# A Nanobody Against a Bacterial DUF4248 Domain-Containing Protein

The target is a DUF4248 domain-containing protein from Bacteria, and the binder is a nanobody. Residues are numbered sequentially along each chain shown.

Target sequence: MENSLNQNKVWGWGELALMYFPNISQKSATMQLLKWIRVSDELVGQLEKSGWHPGKKYLTPRQKDYIVGHLGEP

Starting design, the first incumbent: QVQLQESGGGLVQAGGSLRLSCAGSGRTDSINNMAWFRQAPGKEREFVSSIIVPTGRTVYRDSVKGRFTIARDNAANAVYLQMNSLKPEDTAVYYCAAYDDSTEELYWGQGTQVTVSS

Structure prediction before any mutation:
Amino acid sequence: MENSLNQNKVWGWGELALMYFPNISQKSATMQLLKWIRVSDELVGQLEKSGWHPGKKYLTPRQKDYIVGHLGEP
Amino acid sequence: QVQLQESGGGLVQAGGSLRLSCAGSGRTDSINNMAWFRQAPGKEREFVSSIIVPTGRTVYRDSVKGRFTIARDNAANAVYLQMNSLKPEDTAVYYCAAYDDSTEELYWGQGTQVTVSS
């Protein structure tokens, strides 16, 4: 069971990418995650409306939850 | 570049099973991740599952977790999606995708239709 403090954690963009794509470079992991996100106009829209764009180093808990909701748990 | 060919789609009754295959050919040496996406009529393409080729690490969309299994044939350049306990909402064209690290592009097969009738 996740505790609420972890749910409010600010996530590194690279941190999340490496959870999805471990054992490759962070550059490769982030580029790959971005390509996956861009398959979904809905997800891109959710992220943009909440203030995230490529180049941001951090995700709010809500932005992370949008990604996980579309891609599943890493 | 890499070329991807899906097969194994078809018509199946709810509760049934299908196994999809994706064969990679052409330039495959910089492919380290393969994935399945699906697209239902009137909807955008959505992520289903992926596998990291060297390690076998897998990720699943929540709605298929426990029902679908992605696996790689280590002797072939092929990835499979075993789909069990199929539901009408799994009806879609299923696409194989591969990320080529050298080109930084996502490449797609032509898709295979899966239809689940009630």

Every structure and every binding outcome described here was computed, not measured in a laboratory.

## CDR2 beside Phe21 and Pro22

The first design carried a single mutation, Ile52Thr. In the starting nanobody, Ile52 sat in CDR2 and lay against Phe21 and Pro22 of the target. The mutant was a better predicted binder and became the incumbent. Thr52 made only slight contact with the target's Tyr20 and Phe21, so the contacts do not explain the gain. A small, polar side chain may simply suit this spot better than a greasy one.

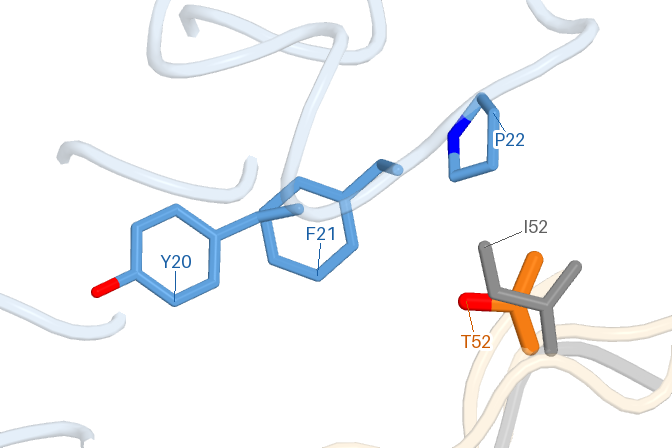
Close-up of Ile52Thr, with the old side chain in gray, the new one in orange and the target's Tyr20, Phe21 and Pro22 in blue. Here and below, any dashes link polar atoms that lie close in one sampled model; the discussion ignores those that don't recur across predictions.

## CDR1 and CDR3 around Gln32

The next design combined Ser50Gly/Thr52Asp/Tyr99His. In the incumbent, Ser50 packed against the target's Trp36, Thr52 grazed Tyr20 and Phe21, and Tyr99, in CDR3, rested on Gln32. The triple mutant was a far poorer predicted binder, and the incumbent stood. Gly50 had no steady contact, and Asp52 lightly met Pro22 and Asn23. His99 stayed on Gln32 and hydrogen-bonded to it. Elsewhere, the binder's Glu104 gave up its salt bridge with the target's Lys27 for a hydrogen bond to Ser28, while Asp101 lost its own bond to Ser28. The lost charge pairing may have contributed, but no one mutation can be blamed.

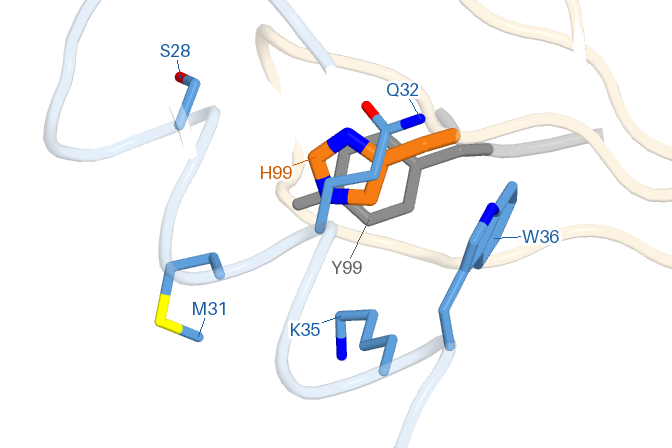
Close-up of Tyr99His near the target's Gln32, Lys35 and Trp36.

Position 99 was then changed alone, by Tyr99Leu, again replacing a tyrosine that packed on Gln32. This design, too, was a far poorer predicted binder than the incumbent, which was kept. Leu99 reached both Gln32 and Lys35 of the target, yet the salt bridges from Glu104 to Lys27 and from Glu105 to Lys35 disappeared, as did the packing of Ser50 on Trp36. Leucine offers neither an aromatic ring nor a polar group, which is a plausible reason for its poor showing.

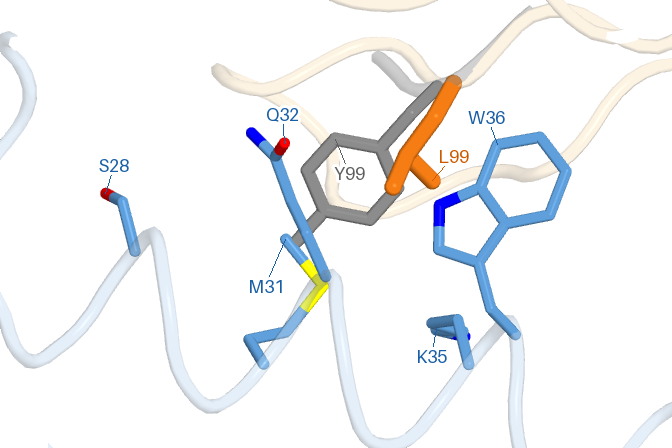
Close-up of Tyr99Leu near the target's Met31, Gln32 and Lys35.

Asn33Ile moved attention to CDR1. Asn33 hydrogen-bonded to the target's Gln32 and packed on both Gln32 and Trp36. With isoleucine there, the design became a far poorer predicted binder and was set aside. The model could not place Ile33 reliably against the target, so its contacts cannot be read. Isoleucine's side chain cannot hydrogen-bond, which probably left Gln32 without its polar partner.

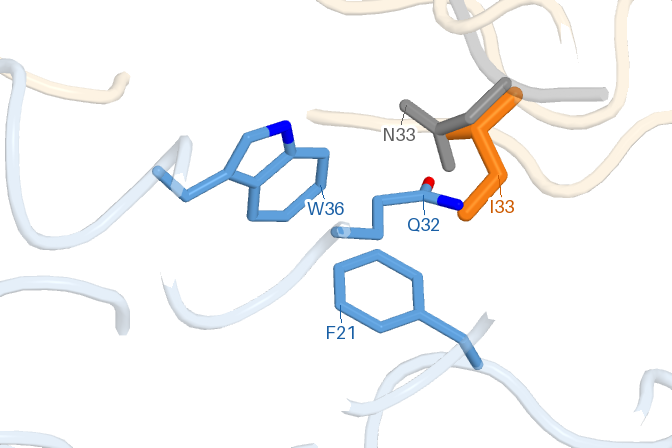
Close-up of Asn33Ile near the target's Phe21, Gln32 and Trp36.

Three mutations came together in Asn32Leu/Asn33Ser/Pro54Ser. Asn32 had lightly touched the target's Ile24 and Gln32, Asn33 had the contacts just described, and Pro54, in CDR2, had no steady contact. The result was a better predicted binder, which replaced the incumbent. Leu32 lightly touched Ile24, Ser28 and Gln32. Ser33 kept the hydrogen bond to Gln32 but not the packing, Ser54 was as idle as the proline, and Tyr99 now also reached Met31. A greasy Leu32 beside Ile24 may have helped, though the gain cannot be assigned to any one of the three.

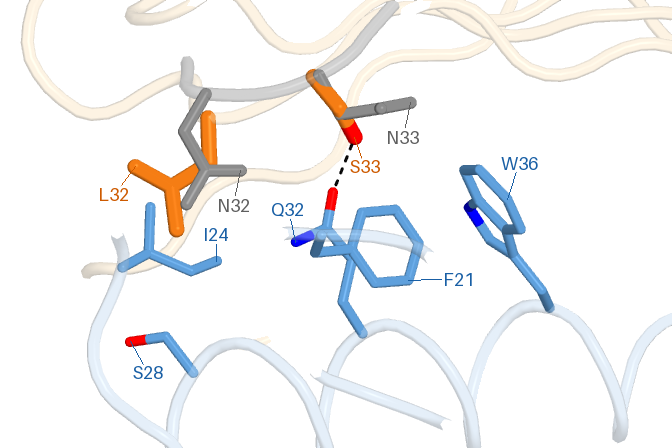
Close-up of Asn33Ser and Asn32Leu near the target's Ile24, Ser28 and Gln32.

Leu32Tyr/Tyr99Arg/Asp101Thr altered both loops. Leu32 had its light contacts with Ile24, Ser28 and Gln32; Tyr99 packed on Met31, Gln32 and Lys35; Asp101 hydrogen-bonded to the target's Ser28. Against the incumbent, which survived, this was a far poorer predicted binder. None of the three new side chains could be positioned with confidence. Arg99 would have brought positive charge toward the target's Lys35, a likely but unisolated handicap.

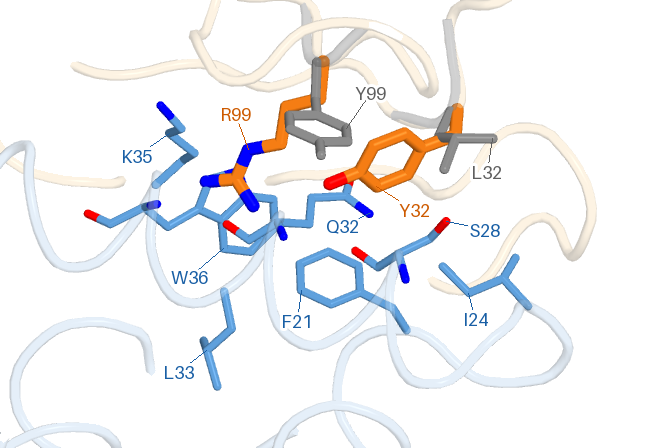
Close-up of Tyr99Arg and Leu32Tyr, laid onto the earlier design's pose, near the target's Ile24, Gln32 and Lys35.

## The acidic pair of CDR3 and its lysines

Ser33Ile/Glu104Lys/Glu105Gln changed the binder's acidic pair. Ser33 hydrogen-bonded to Gln32. Glu104 formed a salt bridge with the target's Lys27, packed on Met31 and used its backbone to hydrogen-bond to Lys35, while Glu105 formed a salt bridge with Lys35. The triple mutant was predicted to bind far more poorly, leaving the incumbent in place. Its interface was too uncertain to interpret. Lys104 would have put like charges together near Lys27, and Gln105 could no longer offer Lys35 a negative charge, but Ser33Ile clouds the verdict.

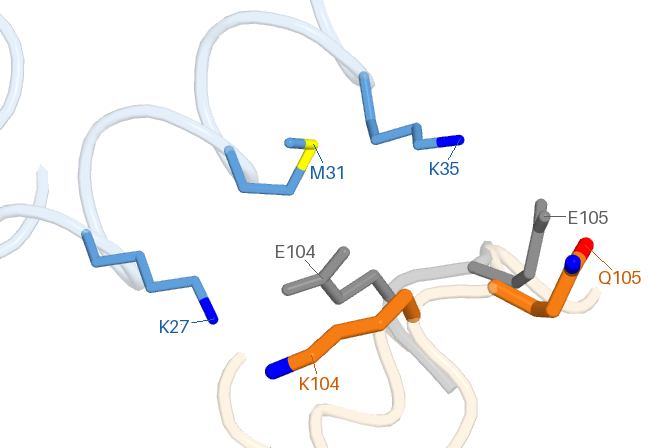
Close-up of Glu104Lys and Glu105Gln, laid onto the earlier design's pose, near the target's Lys27, Met31 and Lys35.

## Leu106, Tyr99 and the Trp36 surface

Leu106Glu put an acid where Leu106 had packed on the target's Lys35 and Trp36. The design was a poorer predicted binder, and the incumbent held. Glu106 did gain a salt bridge with Lys35 and still packed on Trp36, but Phe47 and Ser50 of the binder lost their packing on Trp36, and Glu104 lost Met31. The new charge pairing probably did not repay the cost of placing an acid at a greasy surface.

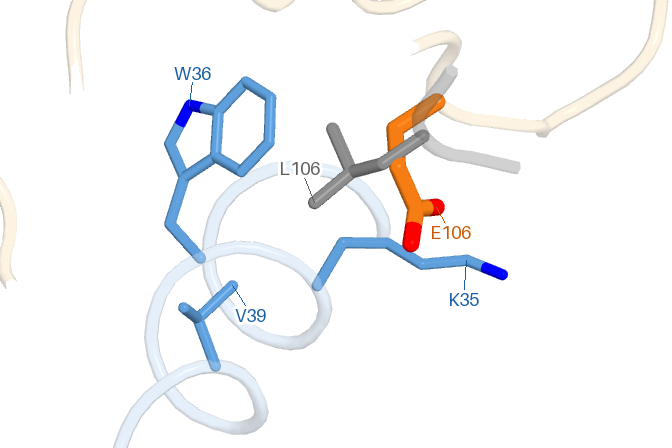
Close-up of Leu106Glu near the target's Lys35, Trp36 and Val39.

Tyr99Gln returned to the tyrosine that packed on Met31, Gln32 and Lys35. The change left predicted binding about where it was, so the incumbent was retained. Gln99 hydrogen-bonded to the backbone of the target's Gln32 and packed on Gln32, Lys35 and Trp36. Meanwhile Asp101 lost its bond to Ser28, and Glu104 lost both Lys27 and Met31. The polar side chain's new hydrogen bond may have offset those losses.

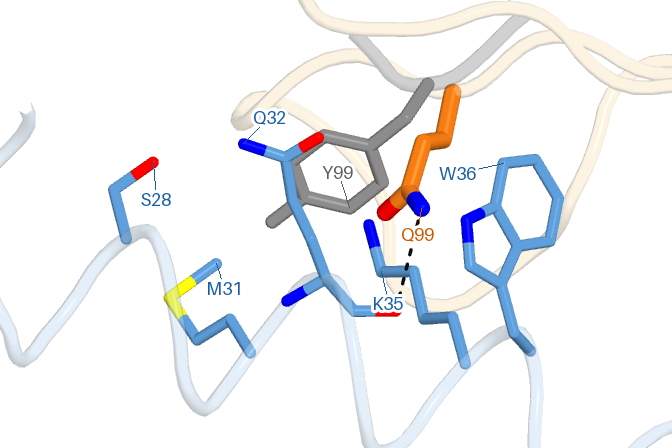
Close-up of Tyr99Gln near the target's Met31, Gln32, Lys35 and Trp36.

Ser33Glu/Glu104Arg/Leu106Tyr struck three contact residues at once: Ser33 with its bond to Gln32, Glu104 with its links to Lys27, Met31 and Lys35, and Leu106 with its packing on Lys35 and Trp36. A far poorer predicted binder resulted, and it was not carried forward. The new contacts could not be modelled dependably. Arg104 would have faced Lys27 with like charge, though the other two mutations may share the blame.

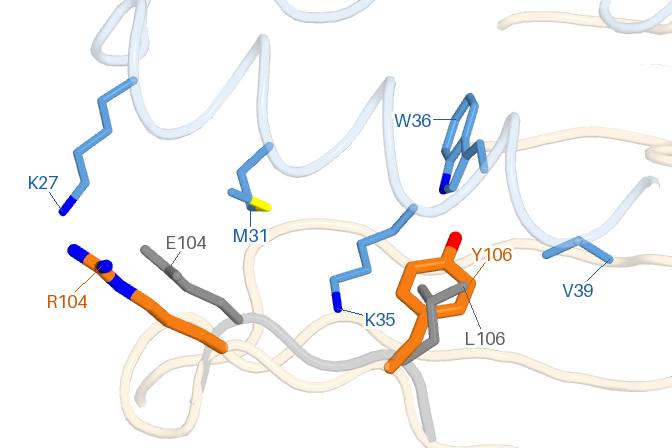
Close-up of Glu104Arg and Leu106Tyr, laid onto the earlier design's pose, near the target's Lys27, Lys35 and Trp36.

## CDR2 from Met19 to Ile24

Thr52Arg replaced the small residue that only grazed Tyr20 and Phe21. It made a poorer predicted binder, and the incumbent remained. Yet Arg52 hydrogen-bonded to the backbone of the target's Pro22 and packed on Ile24, and the binder's Arg57 added a bond to the backbone of Tyr20. The contacts therefore do not account for the decline; a large, charged side chain may be costly here.

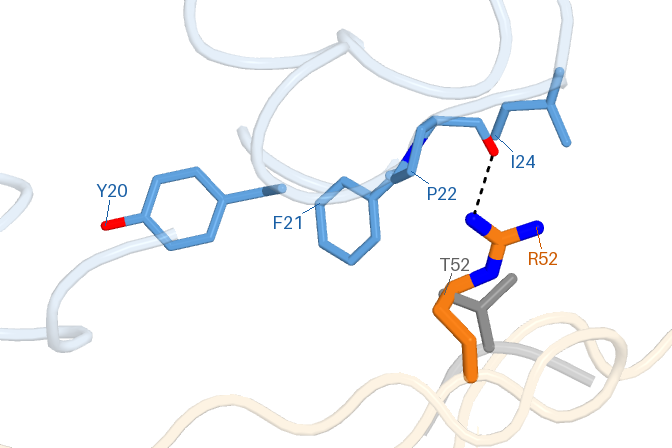
Close-up of Thr52Arg near the target's Phe21, Pro22 and Ile24.

Arg57His altered a CDR2 residue that hydrogen-bonded to the backbone of the target's Met19 and packed on Pro22. This design was a better predicted binder than the incumbent and took its place. His57 kept both contacts, and the neighboring Val59 additionally packed on the target's Pro74. The smaller histidine may do the same work with less bulk.

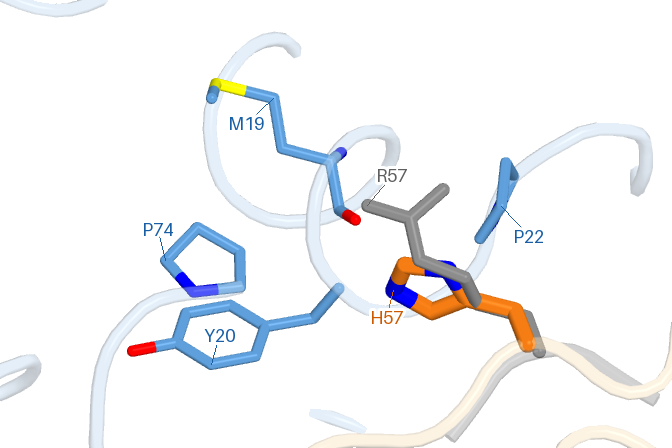
Close-up of Arg57His near the target's Met19, Pro22 and Pro74.

## CDR1 and CDR3 on the Ile24 to Trp36 face

Ser33His/Thr55Trp/Tyr99Gln changed three loops. Ser33 hydrogen-bonded to Gln32, Thr55 packed on the target's Asn23, and Tyr99 packed on Met31 and Gln32. The combination was a far poorer predicted binder, so the incumbent stayed. His33 packed on Phe21 and lost the bond to Gln32, while Trp55 remained on Asn23. Gln99 hydrogen-bonded to Gln32 and Trp36, but Glu104 lost Lys27 and Met31. Since Tyr99Gln alone had been neutral in the previous incumbent, suspicion falls on the bulkier residues at 33 and 55, without separating them.

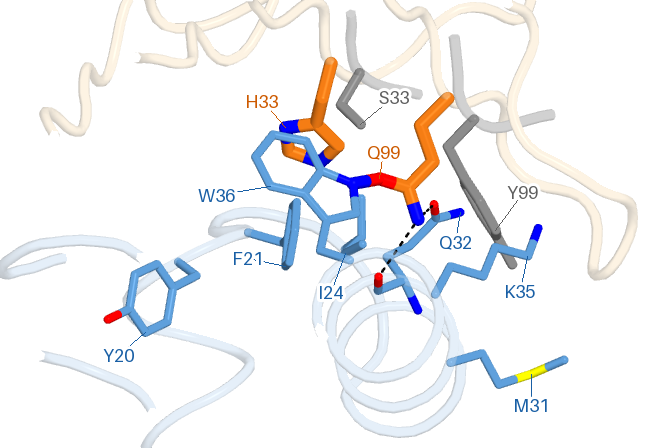
Close-up of Tyr99Gln and Ser33His near the target's Phe21, Gln32 and Trp36.

Tyr99Phe removed only the hydroxyl from the side chain resting on Met31 and Gln32. Predicted binding was essentially unchanged, and the incumbent was kept. Phe99 packed on Met31, Gln32 and also Lys35. The aromatic ring seems able to serve here without its hydroxyl.

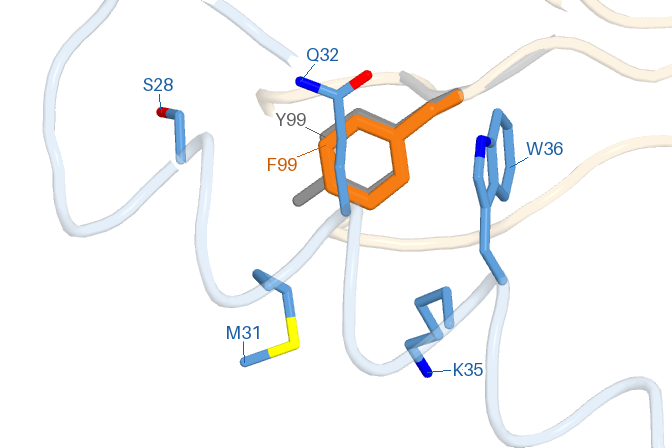
Close-up of Tyr99Phe near the target's Met31, Gln32 and Lys35.

Ser33Arg tested position 33 alone, where serine hydrogen-bonded to Gln32. The arginine design was a far poorer predicted binder and was dropped. No trustworthy placement of Arg33 emerged. Its size and charge probably fit badly where a small side chain had sat.

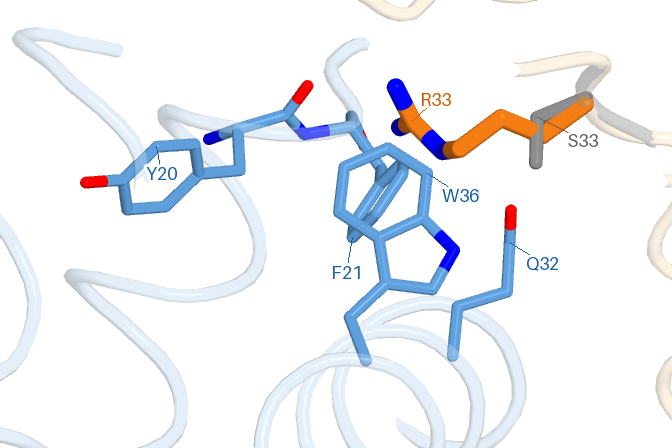
Close-up of Ser33Arg, laid onto the earlier design's pose, near the target's Phe21, Gln32 and Trp36.

Ser33His/Tyr99Leu/Asp101Ser removed the serine bonded to Gln32, the tyrosine on Met31 and Gln32, and the aspartate bonded to Ser28. It, too, was a far poorer predicted binder, and the incumbent was unchanged. His33 packed on Phe21 and Gln32 and hydrogen-bonded to Gln32; Leu99 packed on Gln32 and Lys35; Ser101 had no steady contact. Glu104 again lost its salt bridge with Lys27. Tyr99Leu had been harmful alone in an earlier incumbent, so it may explain part of the drop.

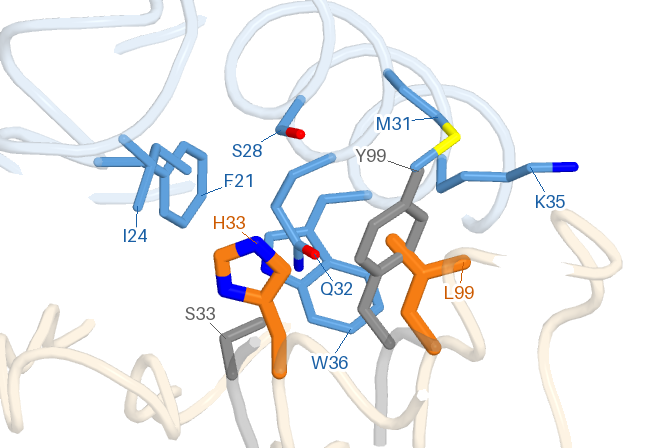
Close-up of Tyr99Leu and Ser33His near the target's Phe21, Met31, Gln32 and Lys35.

Leu32Met exchanged one greasy side chain for another where leucine lightly touched Ile24, Ser28 and Gln32. The two designs were predicted to bind about equally well, and the incumbent was not replaced. Met32 packed on Ile24, as might be expected of a hydrophobic residue of similar size.

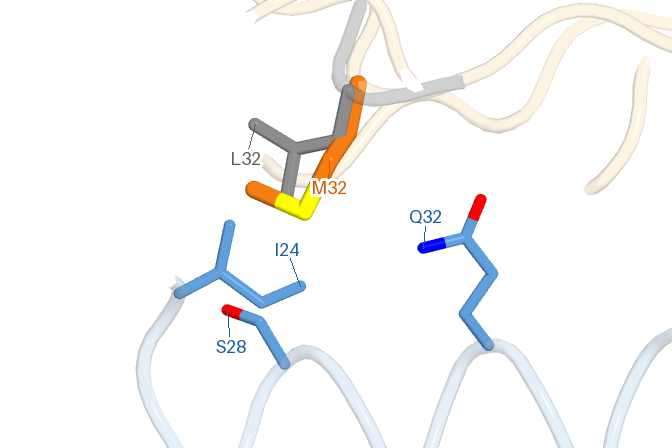
Close-up of Leu32Met near the target's Ile24, Ser28 and Gln32.

## The complete interface

The best design overall was the incumbent that arose with Arg57His. It also carried Ile52Thr and Asn32Leu/Asn33Ser/Pro54Ser, and it was a far better predicted binder than the starting nanobody.

Final design: QVQLQESGGGLVQAGGSLRLSCAGSGRTDSILSMAWFRQAPGKEREFVSSITVSTGHTVYRDSVKGRFTIARDNAANAVYLQMNSLKPEDTAVYYCAAYDDSTEELYWGQGTQVTVSS

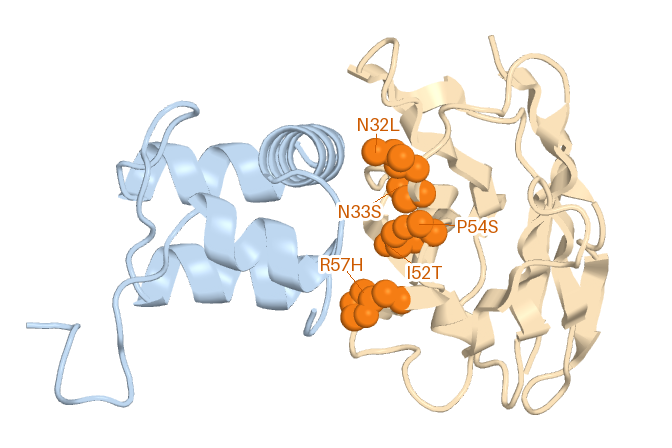
The whole final complex, with the target in pale blue, the binder in pale orange and the side chains that differ from the start shown as orange spheres.

## What this target wants from a binder

The predictions favored a greasy surface against the target's Trp36, flanked by polar and acidic contacts. Leu106 belonged to that surface, and glutamate there was poorer. Phe37 and Phe47 also packed on Trp36 but were never mutated.

Position 33 favored a small, polar residue able to hydrogen-bond to Gln32: asparagine and serine both served, whereas isoleucine and arginine alone were far poorer. Position 99 accepted tyrosine, phenylalanine or glutamine, but not leucine. Position 32 took leucine or methionine equally well.

In CDR2, threonine was favored at 52 over isoleucine or arginine, and histidine at 57 over arginine. Glu104 and Glu105 suited the target's Lys27 and Lys35 by charge. Keeping them acidic is sensible, though they were replaced only alongside other mutations, and the Lys27 bridge was lost in the Tyr99Gln design without a predicted penalty.

The predictions therefore advise against bulk or greasiness at 33, an acid at 106 and a large charged residue at 52. Adding positive charge near the two lysines also looks unwise, although that warning rests on combined mutations.